Student: What is the target?

Tutor: DNA gyrase from Coriobacteriia, or possibly one domain of it.

Student: Here is the target: MADERGQGKNVYLTLHENFVREDIAYTDRATGERKTFNQVRLPAGTVIDGKDVGSCEFTPLFVDASRFKGPEWRDIPLLADREVWLKRSVLDPEGRPVTDADGKRVKDVMKVMPQEIKDALTASRRAWAEEHGDDPRALADRGRAARDSAEAIDRSGRTRPDAREIG

And here is the starting binder: MEEEIREIIEELDRLDPKSLGYASLAFALAYYLVEERGMSLEEVRRLFEEYGVSEQIRSFFGSDEAFEAMADQYAQAYAENVRRIFGR

Backbone model:
Amino acid sequence: MADERGQGKNVYLTLHENFVREDIAYTDRATGERKTFNQVRLPAGTVIDGKDVGSCEFTPLFVDASRFKGPEWRDIPLLADREVWLKRSVLDPEGRPVTDADGKRVKDVMKVMPQEIKDALTASRRAWAEEHGDDPRALADRGRAARDSAEAIDRSGRTRPDAREIG
Amino acid sequence: MEEEIREIIEELDRLDPKSLGYASLAFALAYYLVEERGMSLEEVRRLFEEYGVSEQIRSFFGSDEAFEAMADQYAQAYAENVRRIFGR
Repeated sequence: MADERGQGKNVYLTLHENFVREDIAYTDRATGERKTFNQVRLPAGTVIDGKDVGSCEFTPLFVDASRFKGPEWRDIPLLADREVWLKRSVLDPEGRPVTDADGKRVKDVMKVMPQEIKDALTASRRAWAEEHGDDPRALADRGRAARDSAEAIDRSGRTRPDAREIG
Repeated sequence: MEEEIREIIEELDRLDPKSLGYASLAFALAYYLVEERGMSLEEVRRLFEEYGVSEQIRSFFGSDEAFEAMADQYAQAYAENVRRIFGR
């Protein structure tokens, strides 16, 4: 029996756990209990309407482990017929967050439909795969970077943190 | 006002409390009560407890930051429907 209100169909986004936080803590002041909420930060190269929306954030209520792509991936259900408000901090010329009179960070807001996000992620992954699949240039670029840096070689600690440590 | 709140609560009772639709309607009502009726989060929480809205939703009312995060994501997009019910 379908619910006709408030239960529109879902669009599911799938993201690597590096882009999803599930541990943003707050204390419920009525009970003293520590609780958490979620945040997604979109990957660089996510393009909607010709604009790179990488680093924009939104706060989904639910985050599930992806059974399709494995344990390091997350599935994020969104109501298909509701806008997602993508937010990104406004920075001054020195790269510092701008704040309003209440001390809150000023945010740029871009309102998009969930399907637009899904399509942009799919397109970004397709483009990356075409550029970096078994391409010998990708291997050469890695070797060039190593030669260009005396510390280069893939010394541990120079790469992004392990995805499990971010999620 | 109480009658309109009852109508929305009755709609919540028809929805799966684990669904996005339930959460969106609950946060939309809460956002409306805070923004348009000037209620505190504590007052909204007590009202929601009285009418049986899930504890998961109500726990977000225990922090201004947590409530604002959910309101930004779910309530503003849905608030037009709530305003129509209240005739505002």

Where is the site?

Tutor: It spans strands bearing target Y26, D28, F37 and W85, and loops bearing G8, R29, T59 and F62. All structures and binding outcomes here are predicted, not measured. Each variant is compared with the parent sequence, the best design so far.

Student: What does Q76->R do, in binder helix 5?

Tutor: It is predicted to be harmless, with no gain. Glutamine grazes target W85. Arginine rests against that ring but brings positive charge near target K87, which may cancel the benefit.

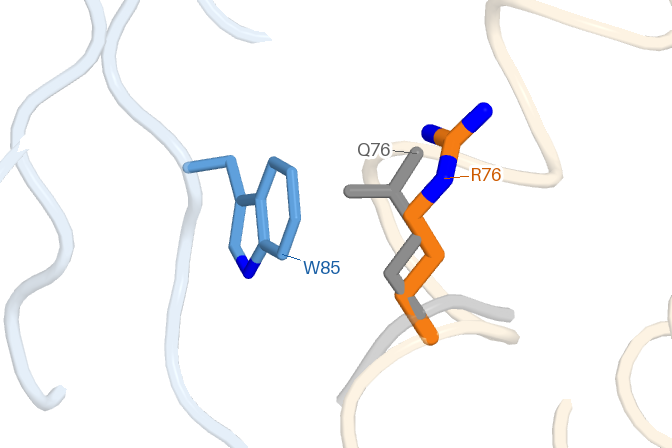
Q76->R beside target W85, with old side chains gray, new ones orange and target residues blue. These views use one predicted model apiece and draw its polar contacts as dashes; the text follows the consensus of the predictions, so the two can differ.

Student: And F61->V in helix 4, with Q76->E?

Tutor: Predicted binding is far weaker, with no reliable placement of the binder. The original residues only brush target R29 and W85, respectively, so these contacts don't explain the drop.

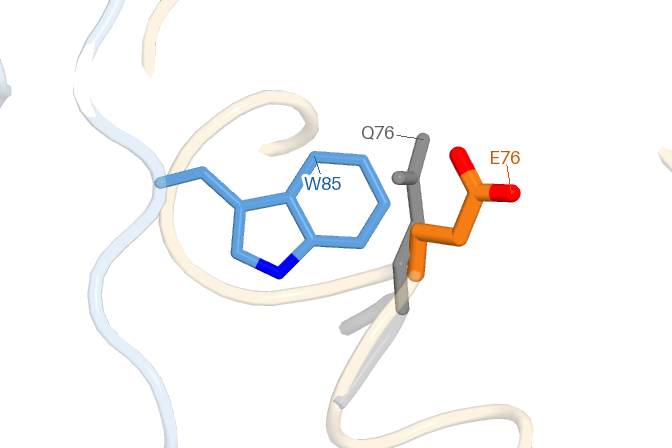
Q76->E beside target W85.

Student: What about S24->Q in helix 2, with G62->N in helix 4?

Tutor: The pair ranks much worse, and its binding mode is uncertain. S24 hardly reaches target L79, but G62 hydrogen-bonds to target R29, backbone to backbone. A side chain might hinder that close approach, though neither substitution is isolated.

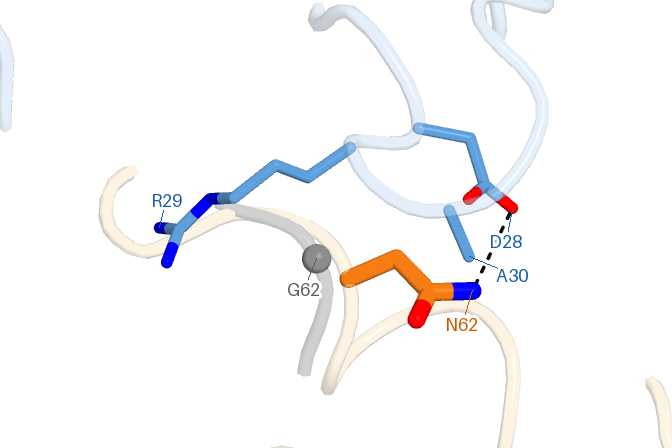
G62->N near target D28, R29 and A30.

Student: M70->E, in helix 5?

Tutor: That is predicted to diminish binding sharply. Methionine lies against target T59, while the glutamate variant finds no dependable fit. Burying a charge in place of a nonpolar side chain is probably costly.

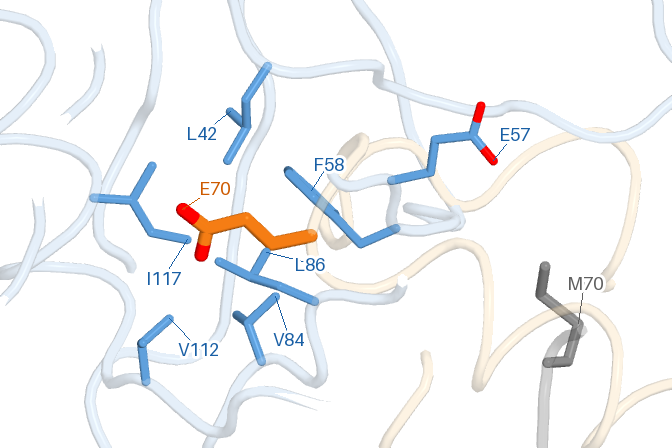
M70->E, overlaid on the parent's pose, near target F58, V84 and L86.

Student: R14->L in helix 1, with D16->G in the following loop?

Tutor: This variant ranks far worse and has no trustworthy placement. Neither original residue touches the target consistently, so the contacts offer no explanation.

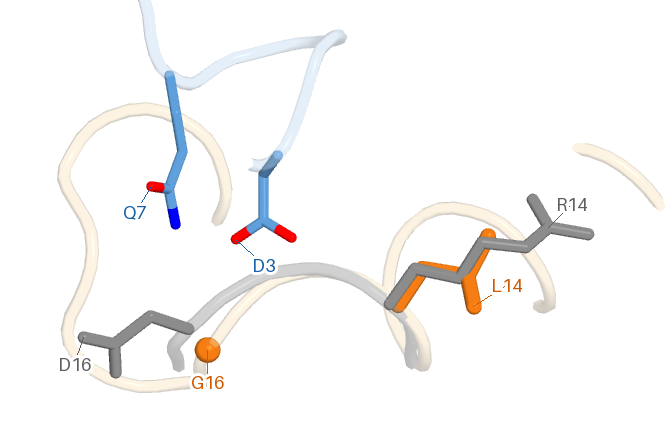
R14->L and D16->G, overlaid on the parent's pose, near target D3 and Q7.

Student: How about R45->E in helix 3, with G62->V?

Tutor: Together they are predicted to be very harmful, leaving the complex ill defined. R45 forms a salt bridge with target D28, which glutamate could repel. Branched valine might also crowd the backbone pairing with target R29.

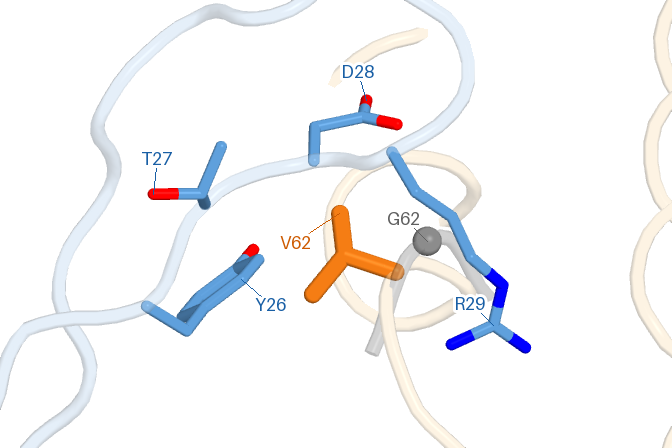
G62->V, overlaid on the parent's pose, near target Y26, T27, D28 and R29.

Student: What does Q76->H do?

Tutor: It is predicted to boost binding, and it joins the parent sequence. Where glutamine skims target W85, histidine both presses against it and hydrogen-bonds to it. A polar, mostly neutral ring plausibly suits tryptophan while avoiding arginine's repulsion from target K87. Binder F60 also gains contact with target Y26.

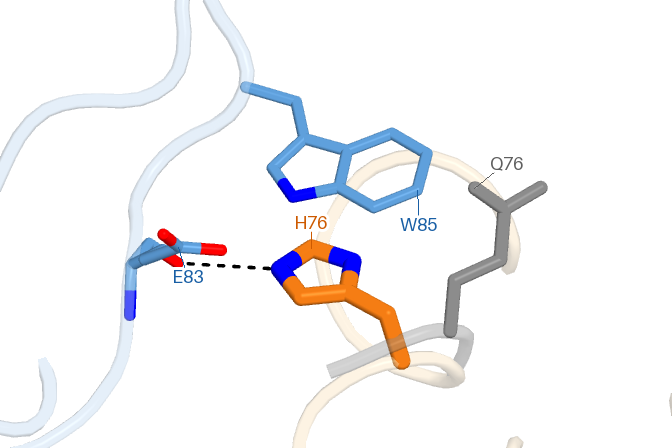
Q76->H beside target E83 and W85.

Student: L20->R in helix 2, with Q56->M in helix 4?

Tutor: Predicted binding is much weaker, with no convincing docked arrangement. L20 nestles among target F62, P77, L78 and L79, a hydrophobic patch that seems ill suited to a charge. Q56 only grazes target L61 and F62, but its share of the loss is unknown.

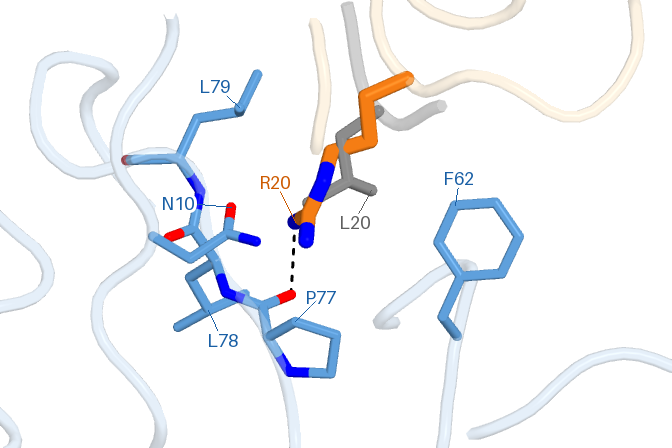
L20->R among target N10, F62, P77, L78 and L79.

Student: And R45->Q?

Tutor: It ranks better and is carried forward. The salt bridge to target D28 becomes a hydrogen bond, so positive charge appears unnecessary here. Binder S59 also swaps its backbone hydrogen bond to target Y26 for a side-chain one, while binder E65 and A69 lose some packing. These mixed changes don't clearly explain the gain.

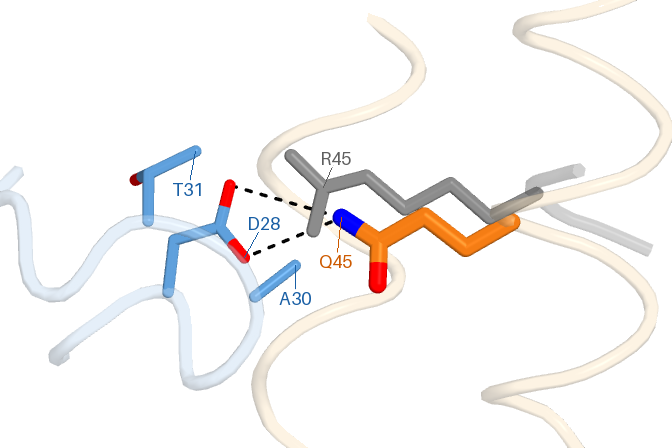
R45->Q near target D28, A30 and T31.

Student: G62->N, with A66->E in helix 5?

Tutor: They are predicted to diminish binding greatly, and the binder's position becomes unclear. Small A66 fits against target Y26 and F37, where glutamate would add bulk and charge. Asparagine could again disturb the pairing with target R29, so either may be responsible.

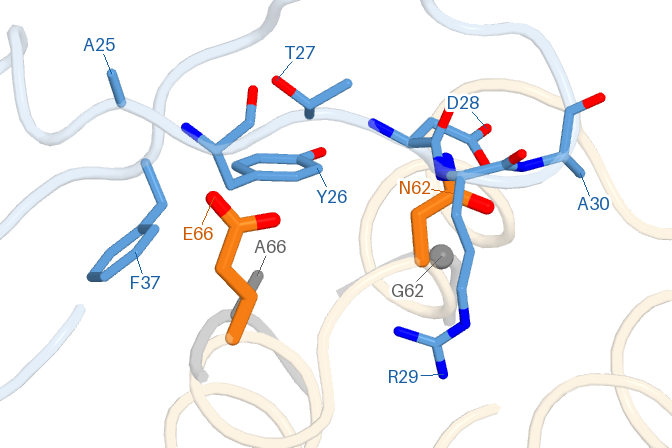
A66->E and G62->N, overlaid on the parent's pose, near target Y26, R29 and F37.

Student: What about L20->K alone?

Tutor: It ranks far worse, with no settled binding mode. This isolates position 20, and suggests that the nonpolar patch around target F62 and L78 cannot compensate for burying lysine's charge.

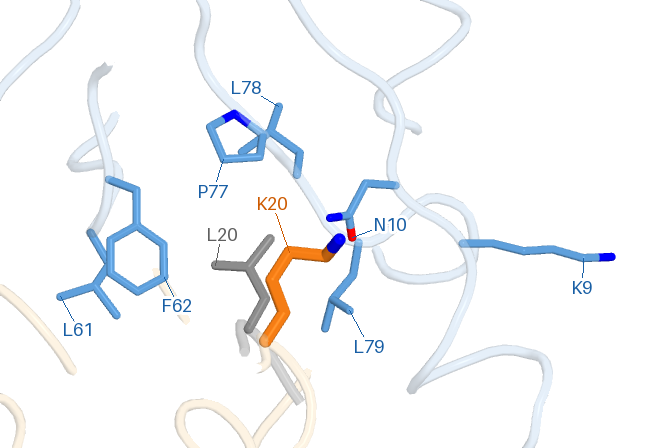
L20->K, overlaid on the parent's pose, among target F62, P77, L78 and L79.

Student: L20->M with F61->L?

Tutor: The combination is predicted to be very harmful. Yet methionine touches the same patch as L20, and L61 brushes target R29 just as phenylalanine does. The contacts leave this loss unexplained.

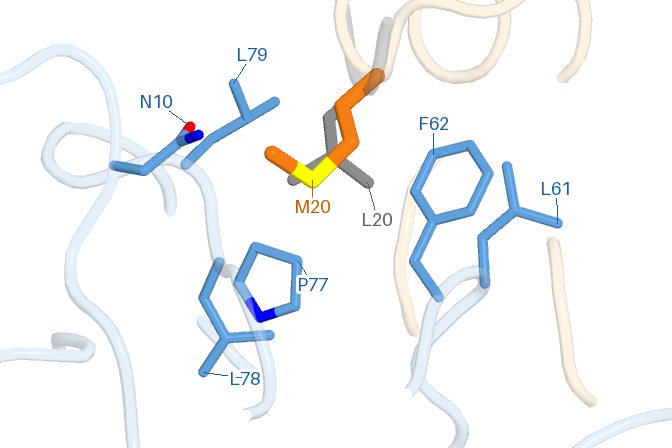
L20->M among target F62, P77, L78 and L79.

Student: E11->R, in helix 1?

Tutor: Predicted binding is about the same, so the parent sequence stays. Glutamate touches target M1, whereas arginine has no lasting partner. That contact with the chain's tip seems dispensable.

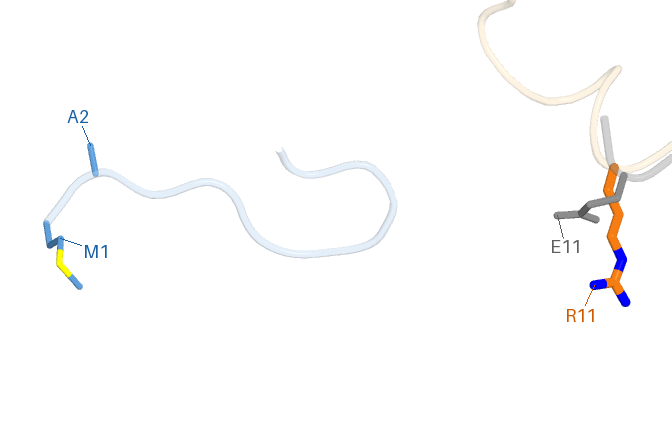
E11->R near target M1 and A2.

Student: L20->I, with F60->L in helix 4?

Tutor: This pair ranks much worse, and no reliable complex emerges. F60 lies against target Y26 and L61, and leucine offers less surface. Isoleucine branches closer to the backbone than L20 and may fit its patch differently. Shape could matter at either position.

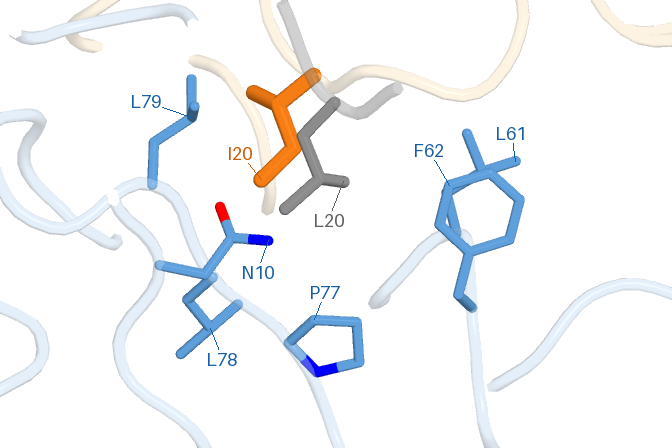
L20->I, overlaid on the parent's pose, among target F62, P77, L78 and L79.

Student: I57->L and S59->P, both in helix 4?

Tutor: Predicted binding is far weaker, with the placement in doubt. I57 hardly meets target L61, but S59 hydrogen-bonds to target Y26 and touches K35. Proline lacks the hydroxyl and can distort a helix, making it the likelier cause, though this is unproven.

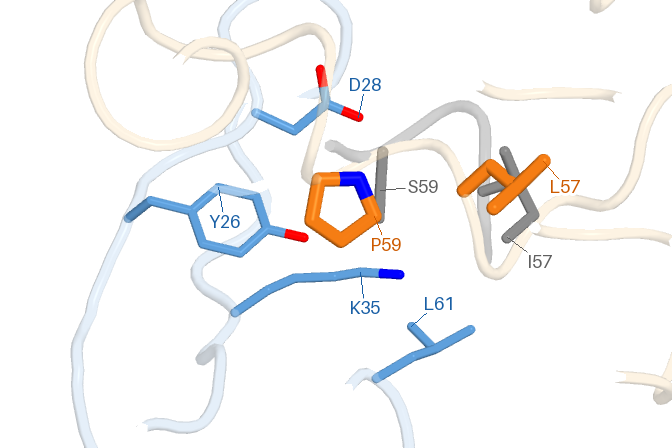
I57->L and S59->P, overlaid on the parent's pose, near target Y26, D28, K35 and L61.

Student: G21->M in helix 2, with F61->M?

Tutor: The pair is predicted to be helpful, and both enter the parent sequence. Glycine only skims target G6 and L79, while methionine reaches target G8, perhaps filling empty space. Position 61 still just brushes target R29, and binder A69 regains packing against target T59. Neither substitution can take sole credit.

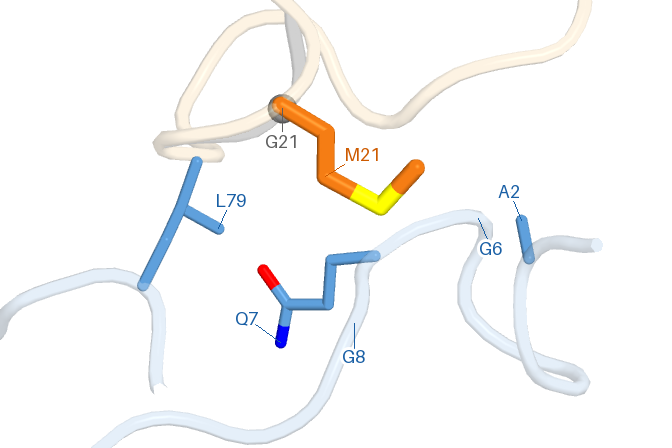
G21->M near target G6, Q7, G8 and L79.

Student: What about M21->G with H76->Q?

Tutor: Reverting them ranks worse, so the parent sequence stands. Position 21 loses its contact with target G8. Glutamine still touches target W85 but loses histidine's hydrogen bond to it and contact with target E83. Binder A69 and M70 lose packing too. This supports keeping the two residues without separating their contributions.

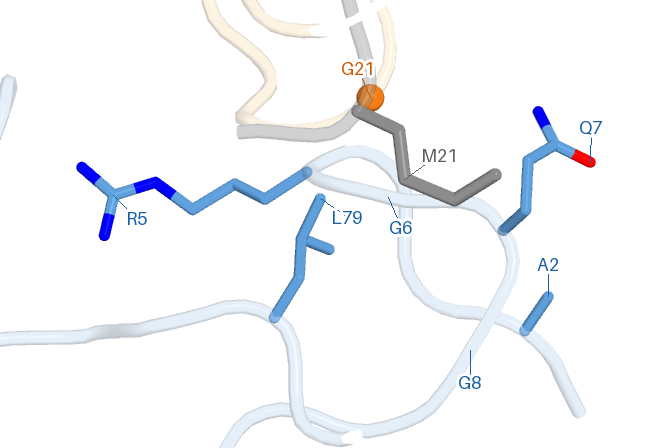
M21->G near target G6, Q7, G8 and L79.

Student: Which design is best overall?

Tutor: The one carrying G21->M, R45->Q, F61->M and Q76->H. It ranks far better than the start, and its predicted interface is confident.

Its sequence is: MEEEIREIIEELDRLDPKSLMYASLAFALAYYLVEERGMSLEEVQRLFEEYGVSEQIRSFMGSDEAFEAMADQYAHAYAENVRRIFGR

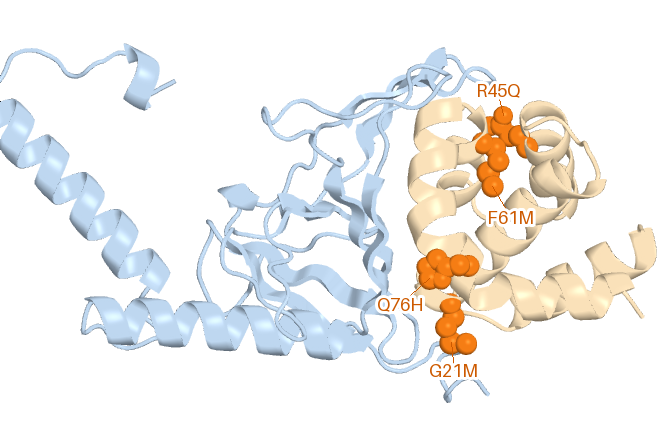
The final complex, with the target pale blue, the binder pale orange and changed side chains as orange spheres.

Student: So what does this target want from a binder?

Tutor: The predictions favor leucine at binder position 20, against target F62, P77, L78 and L79, and nonpolar methionine at 70, against target F37, T59 and L61. They favor histidine at 76 beside target W85, and neutral glutamine at 45, hydrogen-bonding to target D28. Methionines at 21 and 61 are favored as a pair.

Less certainly, because their substitutions come only in pairs, they favor glycine at 62 against the target's R29 backbone, and a hydroxyl at 59, an aromatic ring at 60 and a small residue at 66 around target Y26. Binder E42 and D64 form salt bridges with target R29, and binder D72 with target K87, but these remain untested.

The clearest things to avoid are lysine at 20 and glutamate at 70, which put charge into nonpolar packing. Side chains at 62 and proline at 59 also look risky.